# Editing a nanobody against a Pseudomonas helix-turn-helix protein

Target, a helix-turn-helix protein from Pseudomonas: MTPDEAIGIAIRQSRMAQRLAQEEIGASQSFVSDVERGKKSLTVQRLDAFAKTLGIQPSTLMIHAALISQPEMTIDELFETVRSELRRSCIDSQPPPSLAK

Starting nanobody, numbered sequentially along its chain: EVQLVESGGGLVQPGRSLTLSCAASGFTIEYLVMGWYRQAPGKQRELVAAIYASRTKYADSVKGRFTISRDNAKNSIYLQMNSLRPEDTALYYCALQFIPVDIGSVDAVDYWGQGTQVTVSS

Folding the sequences together gives this model.
Amino acid sequence: MTPDEAIGIAIRQSRMAQRLAQEEIGASQSFVSDVERGKKSLTVQRLDAFAKTLGIQPSTLMIHAALISQPEMTIDELFETVRSELRRSCIDSQPPPSLAK
Amino acid sequence: EVQLVESGGGLVQPGRSLTLSCAASGFTIEYLVMGWYRQAPGKQRELVAAIYASRTKYADSVKGRFTISRDNAKNSIYLQMNSLRPEDTALYYCALQFIPVDIGSVDAVDYWGQGTQVTVSS
């Protein structure tokens, strides 16, 4: 499954959970149909716009897509991975390393 | 329009078998959670079985007796119920859940069927 296919499924499922038609999520029906079928890639701005119309965070769509792509992975396993990766990259919660200077 | 239509319920004697079917329309079920829930009179609705990809989950009370399966070509799920007992008597609901989080929780279900009655009585 390609990333575009996974995010397309996540968008379709989120839209249907809210009882929204393809025409109701902020782009032409044909474009939304192509995105939902994985025929078009999304820019970050377009992903954010869809998420806003759906009333969810863009990260929610990405997490949903990740679960679709890796159905053997649980949500807890995914969150622990993301949490670990964020800790490795987040330095704003640590004192400056140059305290002896 | 999303619709889930259950069939296959009925009155059976203890120890017999039934197969429930749920046909889905308005979407494809391949990449989402499908499940069977049941509600006995005076009780809360509870999970019987759920299926997501190759994973299945069963209530302890039905393990070894009930089997959930999915046929993506028919956009349907099934519940094979063997060795039925009087305590299996309930209204059985087909359920759909888009996000595979908290699988088995009633609160996580996005769509319900109308239900099909199973009565196990001598």
């Amino acid at each position: 499954m390609t990333p575009d296919e996974a995010i397309g499924i996540a968008i379709r499922q989120s839209r249907m959970a809210q009882r929204l038609a393809q025409e109701e999520i902020g782009a032409s029906q044909s474009f939304v149909s192509d995105v939902e079928r994985g025929k078009k890639s999304l820019t970050v701005q377009r992903l954010d716009a869809f998420a806003k119309t759906l009333g969810i965070q863009p990260s929610t769509l990405m997490i949903h897509a990740a679960l679709i792509s890796q159905p053997e992975m649980t949500i807890d396993e995914l969150f622990e991975t993301v949490r670990s990766e964020l800790r490795r990259s987040c330095i704003d919660s640590q004192p400056p390393p140059s305290l002896a200077k | 329009e999303v619709q889930l239509v259950e069939s296959g319920g009925g009155l059976v004697q203890p120890g017999r078998s039934l197969t429930l079917s749920c046909a889905a329309s308005g979407f494809t079920i391949e990449y989402l959670v499908m499940g069977w829930y049941r509600q006995a009179p005076g009780k809360q609705r509870e999970l019987v079985a759920a299926i997501y990809a190759s994973r299945t989950k069963y209530a302890d009370s039905v393990k070894g007796r009930f089997t959930i399966s999915r046929d993506n070509a028919k956009n349907s799920i099934y519940l094979q119920m063997n060795s039925l007992r009087p305590e299996d008597t309930a209204l059985y609901y087909c359920a759909l859940q888009f996000i595979p989080v908290d699988i088995g929780s009633v609160d996580a279900v996005d769509y319900w069927g109308q239900g099909t009655q199973v009565t196990v009585s001598s």

All structures and binding effects here were computed rather than measured, so experiments might show otherwise.

## 1. G26L+F98N+Y111G

In the starting nanobody, the first reference, Gly26 grazed target Met16, Phe98 lay against target Gln13, Met16 and Ala17, and Tyr111 hydrogen-bonded to target Arg19 and the Met16 backbone. Replacing all three was predicted to diminish binding. No reliable pose emerged, perhaps because two aromatic rings were lost.

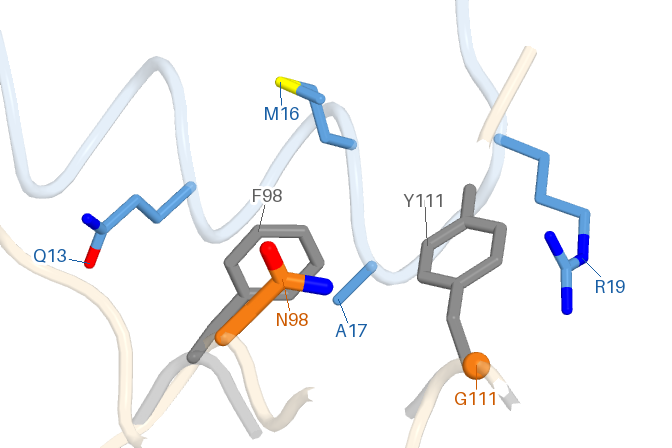
F98N and Y111G near target Gln13, Met16, Ala17 and Arg19, with old side chains gray, new ones orange and target residues blue. These views use one predicted model apiece and draw its polar contacts as dashes; the text counts only contacts that most of the models share.

## 2. Y31V+P100W+V101M

Binder Tyr31 touched target Met1, Ile9, Gln13 and Ile68, while Pro100 and Val101 met target Leu67 and Ile75, respectively. This variant was predicted to diminish binding greatly. It could not be placed with confidence, and no single edit could be blamed.

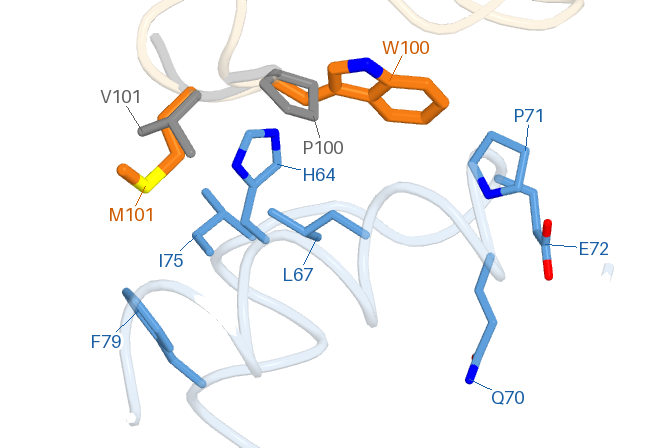
P100W and V101M, overlaid on the reference pose, near target His64, Leu67 and Ile75.

## 3. S54R

Ser54, in the binder's CDR2, had no lasting contact with the target. Arginine was predicted to boost binding, and this variant became the reference. The new residue only brushed target Glu72, but attraction between their opposite charges may have helped.

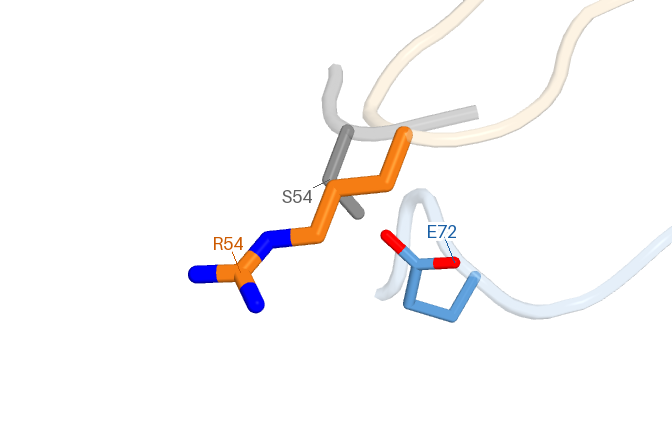
S54R beside target Glu72.

## 4. R55S

Binder Arg55 hydrogen-bonded to the backbone of Pro71, in a target loop. Shortening it to serine was predicted to diminish binding sharply. No dependable pose remained, suggesting that this version of CDR2 relied on that bond.

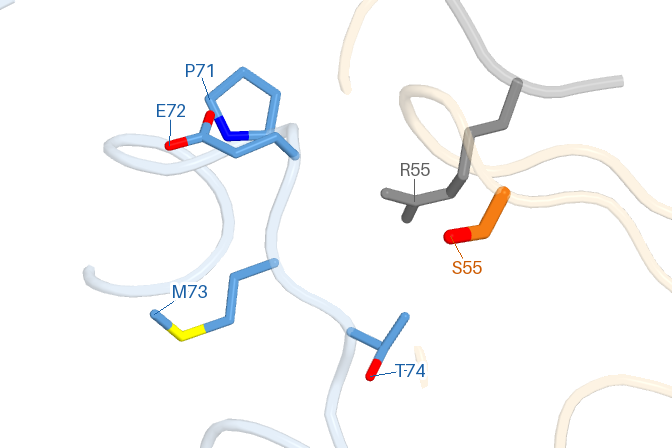
R55S near target Pro71, Glu72 and Thr74.

## 5. Y52F+A53R+F98W

Binder Tyr52 hydrogen-bonded to the target's Leu67 backbone and, like Ala53, touched target Pro71. Phe98 covered target Gln13, Met16 and Ala17. Together the edits were predicted to boost binding, and all three entered the reference.

Phe52 rested on target Leu67, while Arg53 kept the Pro71 contact and bonded to the target's Ile68 backbone. Trp98 added a hydrogen bond from its backbone to target Gln13. Elsewhere, binder Pro100 reached target His64, while Phe27 and Tyr111 lost contacts with target Met16. The new bonds may have outweighed the losses, though no edit could be credited alone.

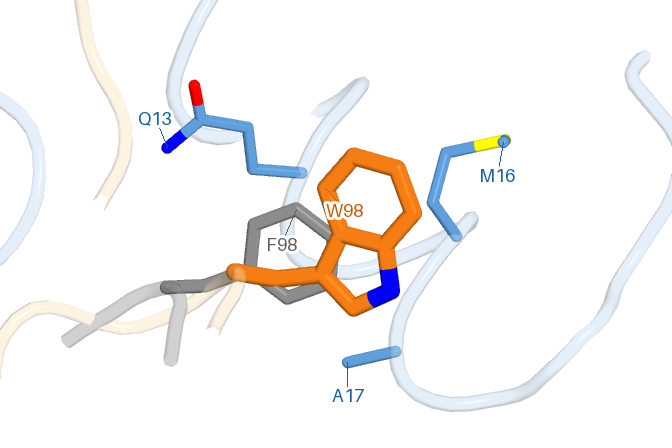
F98W against target Gln13, Met16 and Ala17.

## 6. P100L

Pro100, in the binder's CDR3, sat against target His64 and Leu67. Leucine was predicted to diminish binding. It touched the same two residues, so the cost may have come from losing proline's restraint on the loop.

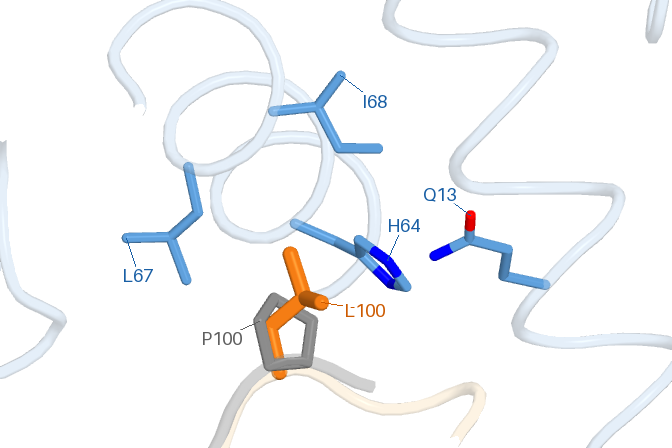
P100L near target His64, Leu67 and Ile68.

## 7. Y31Q

Tyr31, in the binder's CDR1, nestled among target Met1, Ile9 and Ile68, its backbone bonded to target Gln13. With glutamine, predicted binding was greatly diminished. The pose became uncertain, probably because a flexible, polar side chain was a poor substitute for a ring on this hydrophobic patch.

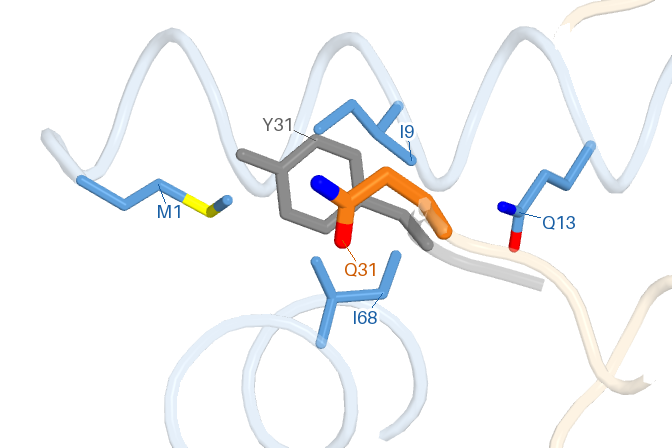
Y31Q among target Met1, Ile9, Gln13 and Ile68.

## 8. P100M

Methionine replaced binder Pro100 beside target His64 and Leu67. The edit was predicted to diminish binding. As with leucine, both contacts survived, again suggesting that proline's rigidity mattered more than hydrophobic bulk.

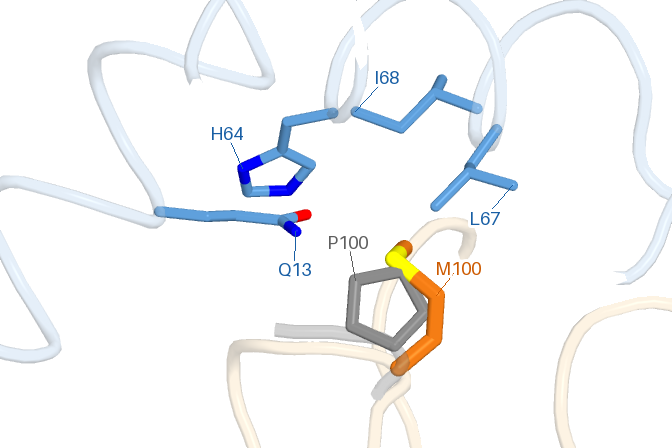
P100M near target His64, Leu67 and Ile68.

## 9. W98R

Binder Trp98 lay along a target helix at Gln13, Met16 and Ala17. Arginine there was predicted to diminish binding severely. No trustworthy pose was found, and a charged chain plausibly suited this partly nonpolar surface less than a flat ring.

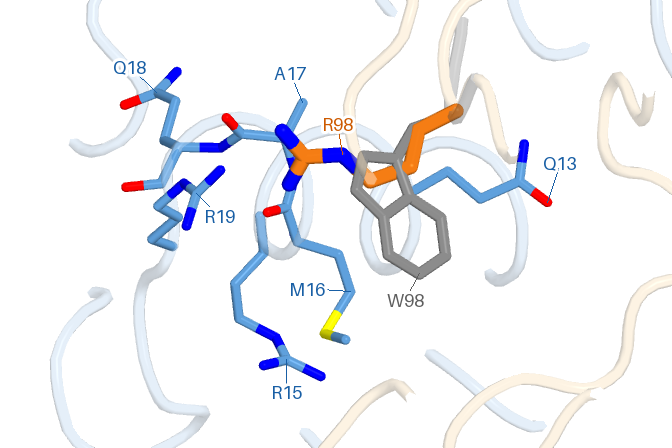
W98R, overlaid on the reference pose, near target Gln13, Met16, Ala17 and Arg19.

## 10. R55S

In the current reference, binder Arg55 bonded to the target's Pro71 backbone and touched target Thr74. This time serine was predicted to boost binding, and it was carried forward.

Ser55 only skimmed Pro71, so its contacts did not explain the gain. Only Y52F+A53R+F98W separated this variant from variant 4, and those edits may have supplied enough anchoring to make Arg55 dispensable. The same edit thus had opposite effects in two backgrounds.

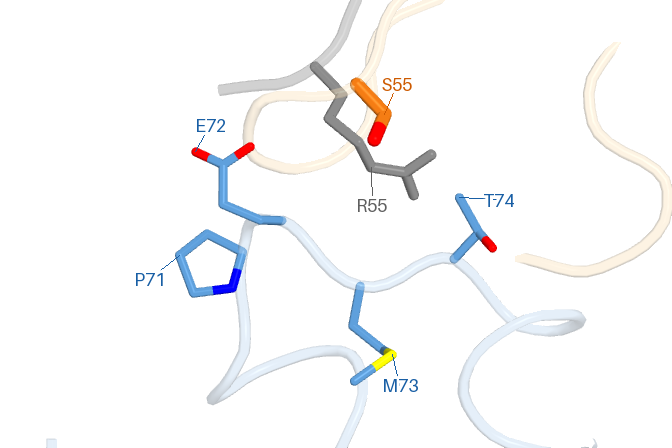
R55S beside the target loop from Pro71 to Thr74.

## 11. L32N+F52Y+R53V

Binder Leu32 lightly touched target Gln13, Phe52 met target Leu67, and Arg53 engaged target Ile68 and Pro71. The combination was predicted to diminish binding greatly. Valine could not supply a side-chain hydrogen bond as arginine could, but with three edits and no reliable pose, the cause stayed open.

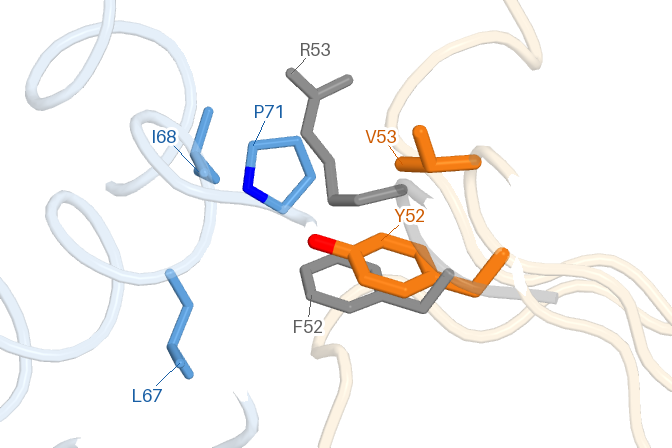
R53V and F52Y near target Leu67, Ile68 and Pro71.

## 12. R53A+R54S+W98F

These edits restored three starting residues. Binder Arg53 engaged target Ile68 and Pro71, Arg54 by now touched Pro71 and formed a salt bridge with target Glu72, and Trp98 covered target Gln13, Met16 and Ala17. Predicted binding was sharply diminished. The pose was unresolved, possibly because CDR2 lost both arginines, although the three effects were not separated.

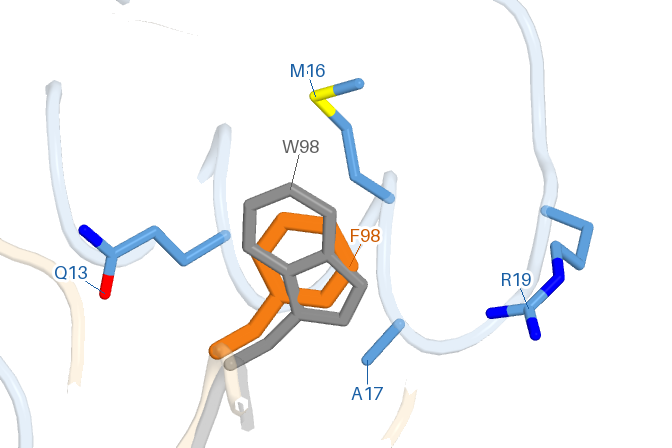
W98F near target Gln13, Met16, Ala17 and Arg19.

## 13. D110Q

Binder Asp110 made only glancing contact with target Arg19. Glutamine was predicted to diminish binding greatly. It found no steady partner, and although binder Val101 gained contact with target Ile75, Trp98, Ile99 and Pro100 lost interactions with target Gln13, Ala17 and His64, respectively. Aspartate may have helped position CDR3, perhaps through attraction to Arg19.

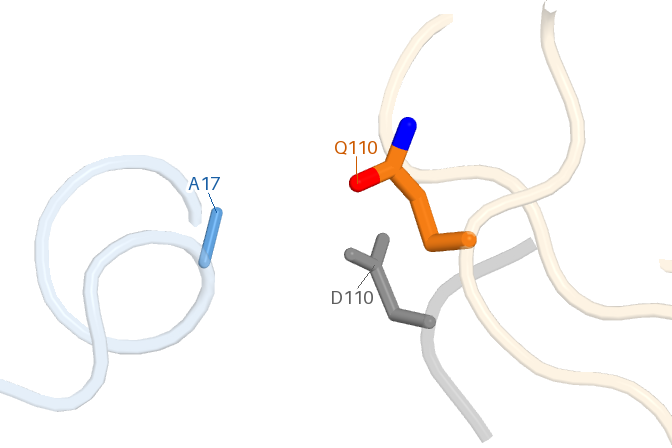
D110Q with target Ala17.

## 14. W98V

Binder Trp98 spanned target Gln13, Met16 and Ala17, with its backbone bonded to Gln13. A switch to valine was predicted to diminish binding strongly. Val98 lost that bond and the Met16 contact, probably because it was too short to cover the site. New contacts from binder Phe27, Leu32 and Phe52 did not compensate.

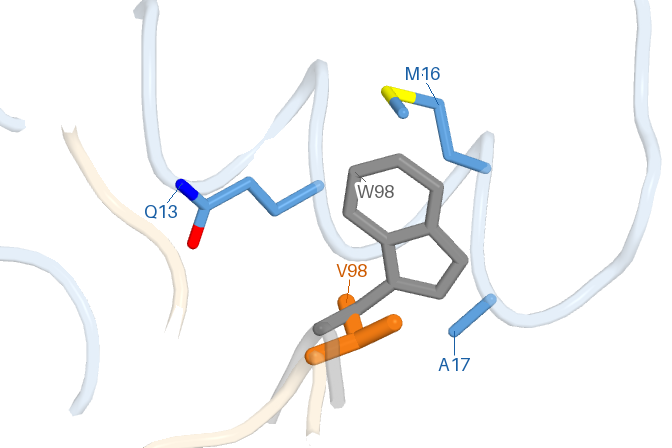
W98V against target Gln13, Met16 and Ala17.

## 15. R53K

Binder Arg53 hydrogen-bonded to the target's Ile68 backbone and leaned on target Pro71. Lysine was predicted to diminish binding greatly. It kept the charge and both interactions, and even added packing against Ile68, so the contacts left the loss unexplained. Arginine's flat guanidinium group may have fitted better.

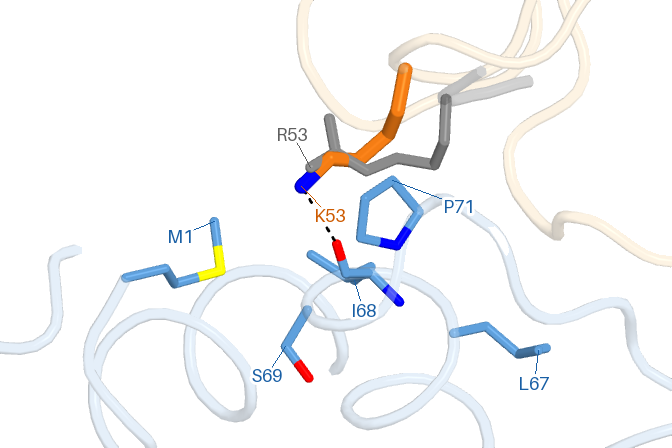
R53K near target Leu67, Ile68 and Pro71.

## 16. W98F

Phenylalanine replaced binder Trp98 over target Gln13, Met16 and Ala17, now as a lone edit. It was predicted to boost binding, giving a new reference.

Phe98 kept all of tryptophan's interactions, while binder Phe27 gained contact with target Met16 and Tyr111 with target Arg19. The smaller ring may have let these neighbors settle closer. By comparison, the loss in variant 12 pointed to R53A+R54S.

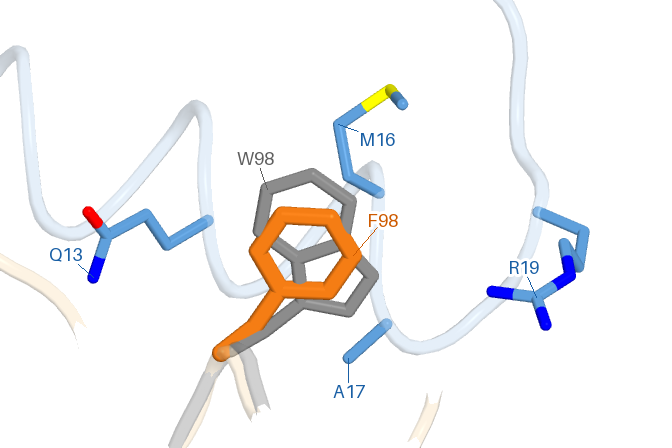
W98F beside target Gln13, Met16, Ala17 and Arg19.

## 17. R53N

Binder Arg53 still held the target's Ile68 backbone and touched target Pro71. With asparagine, binding was predicted to diminish severely. Asn53 kept the Pro71 contact but bonded to the target's Leu67 backbone instead, and binder Phe98 lost its bond to target Gln13. The shorter side chain may have shifted the nanobody's seating.

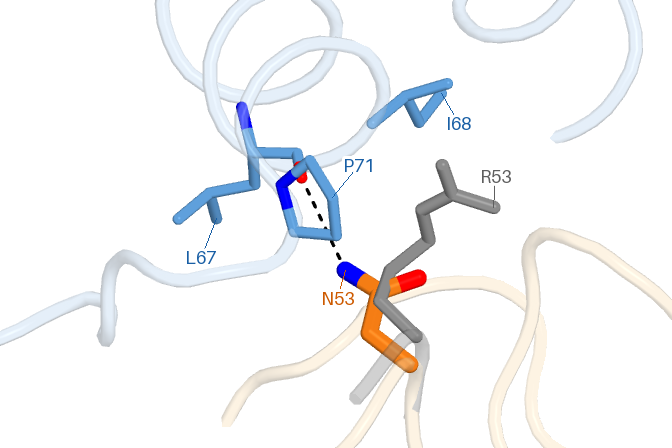
R53N near target Leu67, Ile68 and Pro71.

## The final design and the target's preferences

Variant 16 was the best overall. It differed from the start by Y52F+A53R+S54R+R55S, changes together predicted to boost binding greatly, and its interface was modelled with confidence.

Final sequence: EVQLVESGGGLVQPGRSLTLSCAASGFTIEYLVMGWYRQAPGKQRELVAAIFRRSTKYADSVKGRFTISRDNAKNSIYLQMNSLRPEDTALYYCALQFIPVDIGSVDAVDYWGQGTQVTVSS

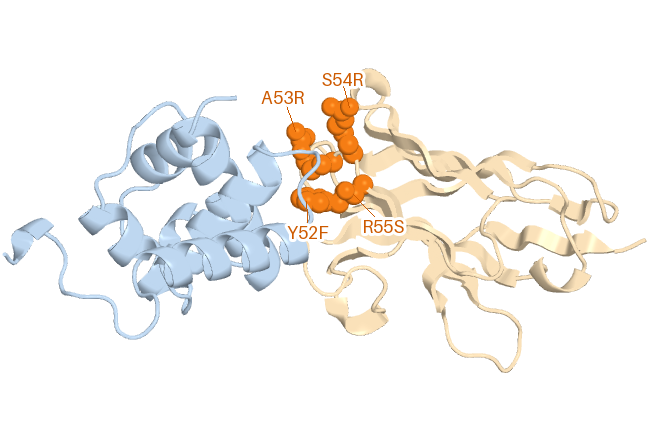
The final complex, with the target pale blue, the binder pale orange and side chains that differ from the start as orange spheres.

In CDR2, the predictions favored Phe52 on target Leu67 (an edit never tested alone), Arg53 reaching the target's Ile68 backbone, and Arg54 pairing with target Glu72. A small serine at position 55 was favored only once Phe52 and Arg53 were present.

Elsewhere, they favored aromatic rings against the target's helices: binder Tyr31 on the patch around target Ile9 and Ile68, and Phe98, ahead of tryptophan, over target Gln13, Met16 and Ala17. Binder Phe27, Ile99 and Tyr111 added packing nearby. A rigid Pro100 by target His64 and an acidic Asp110 by target Arg19 were also preferred.

The predictions argued against glutamine at binder position 31 or 110, lysine or asparagine at 53, valine or arginine at 98, and leucine or methionine at 100.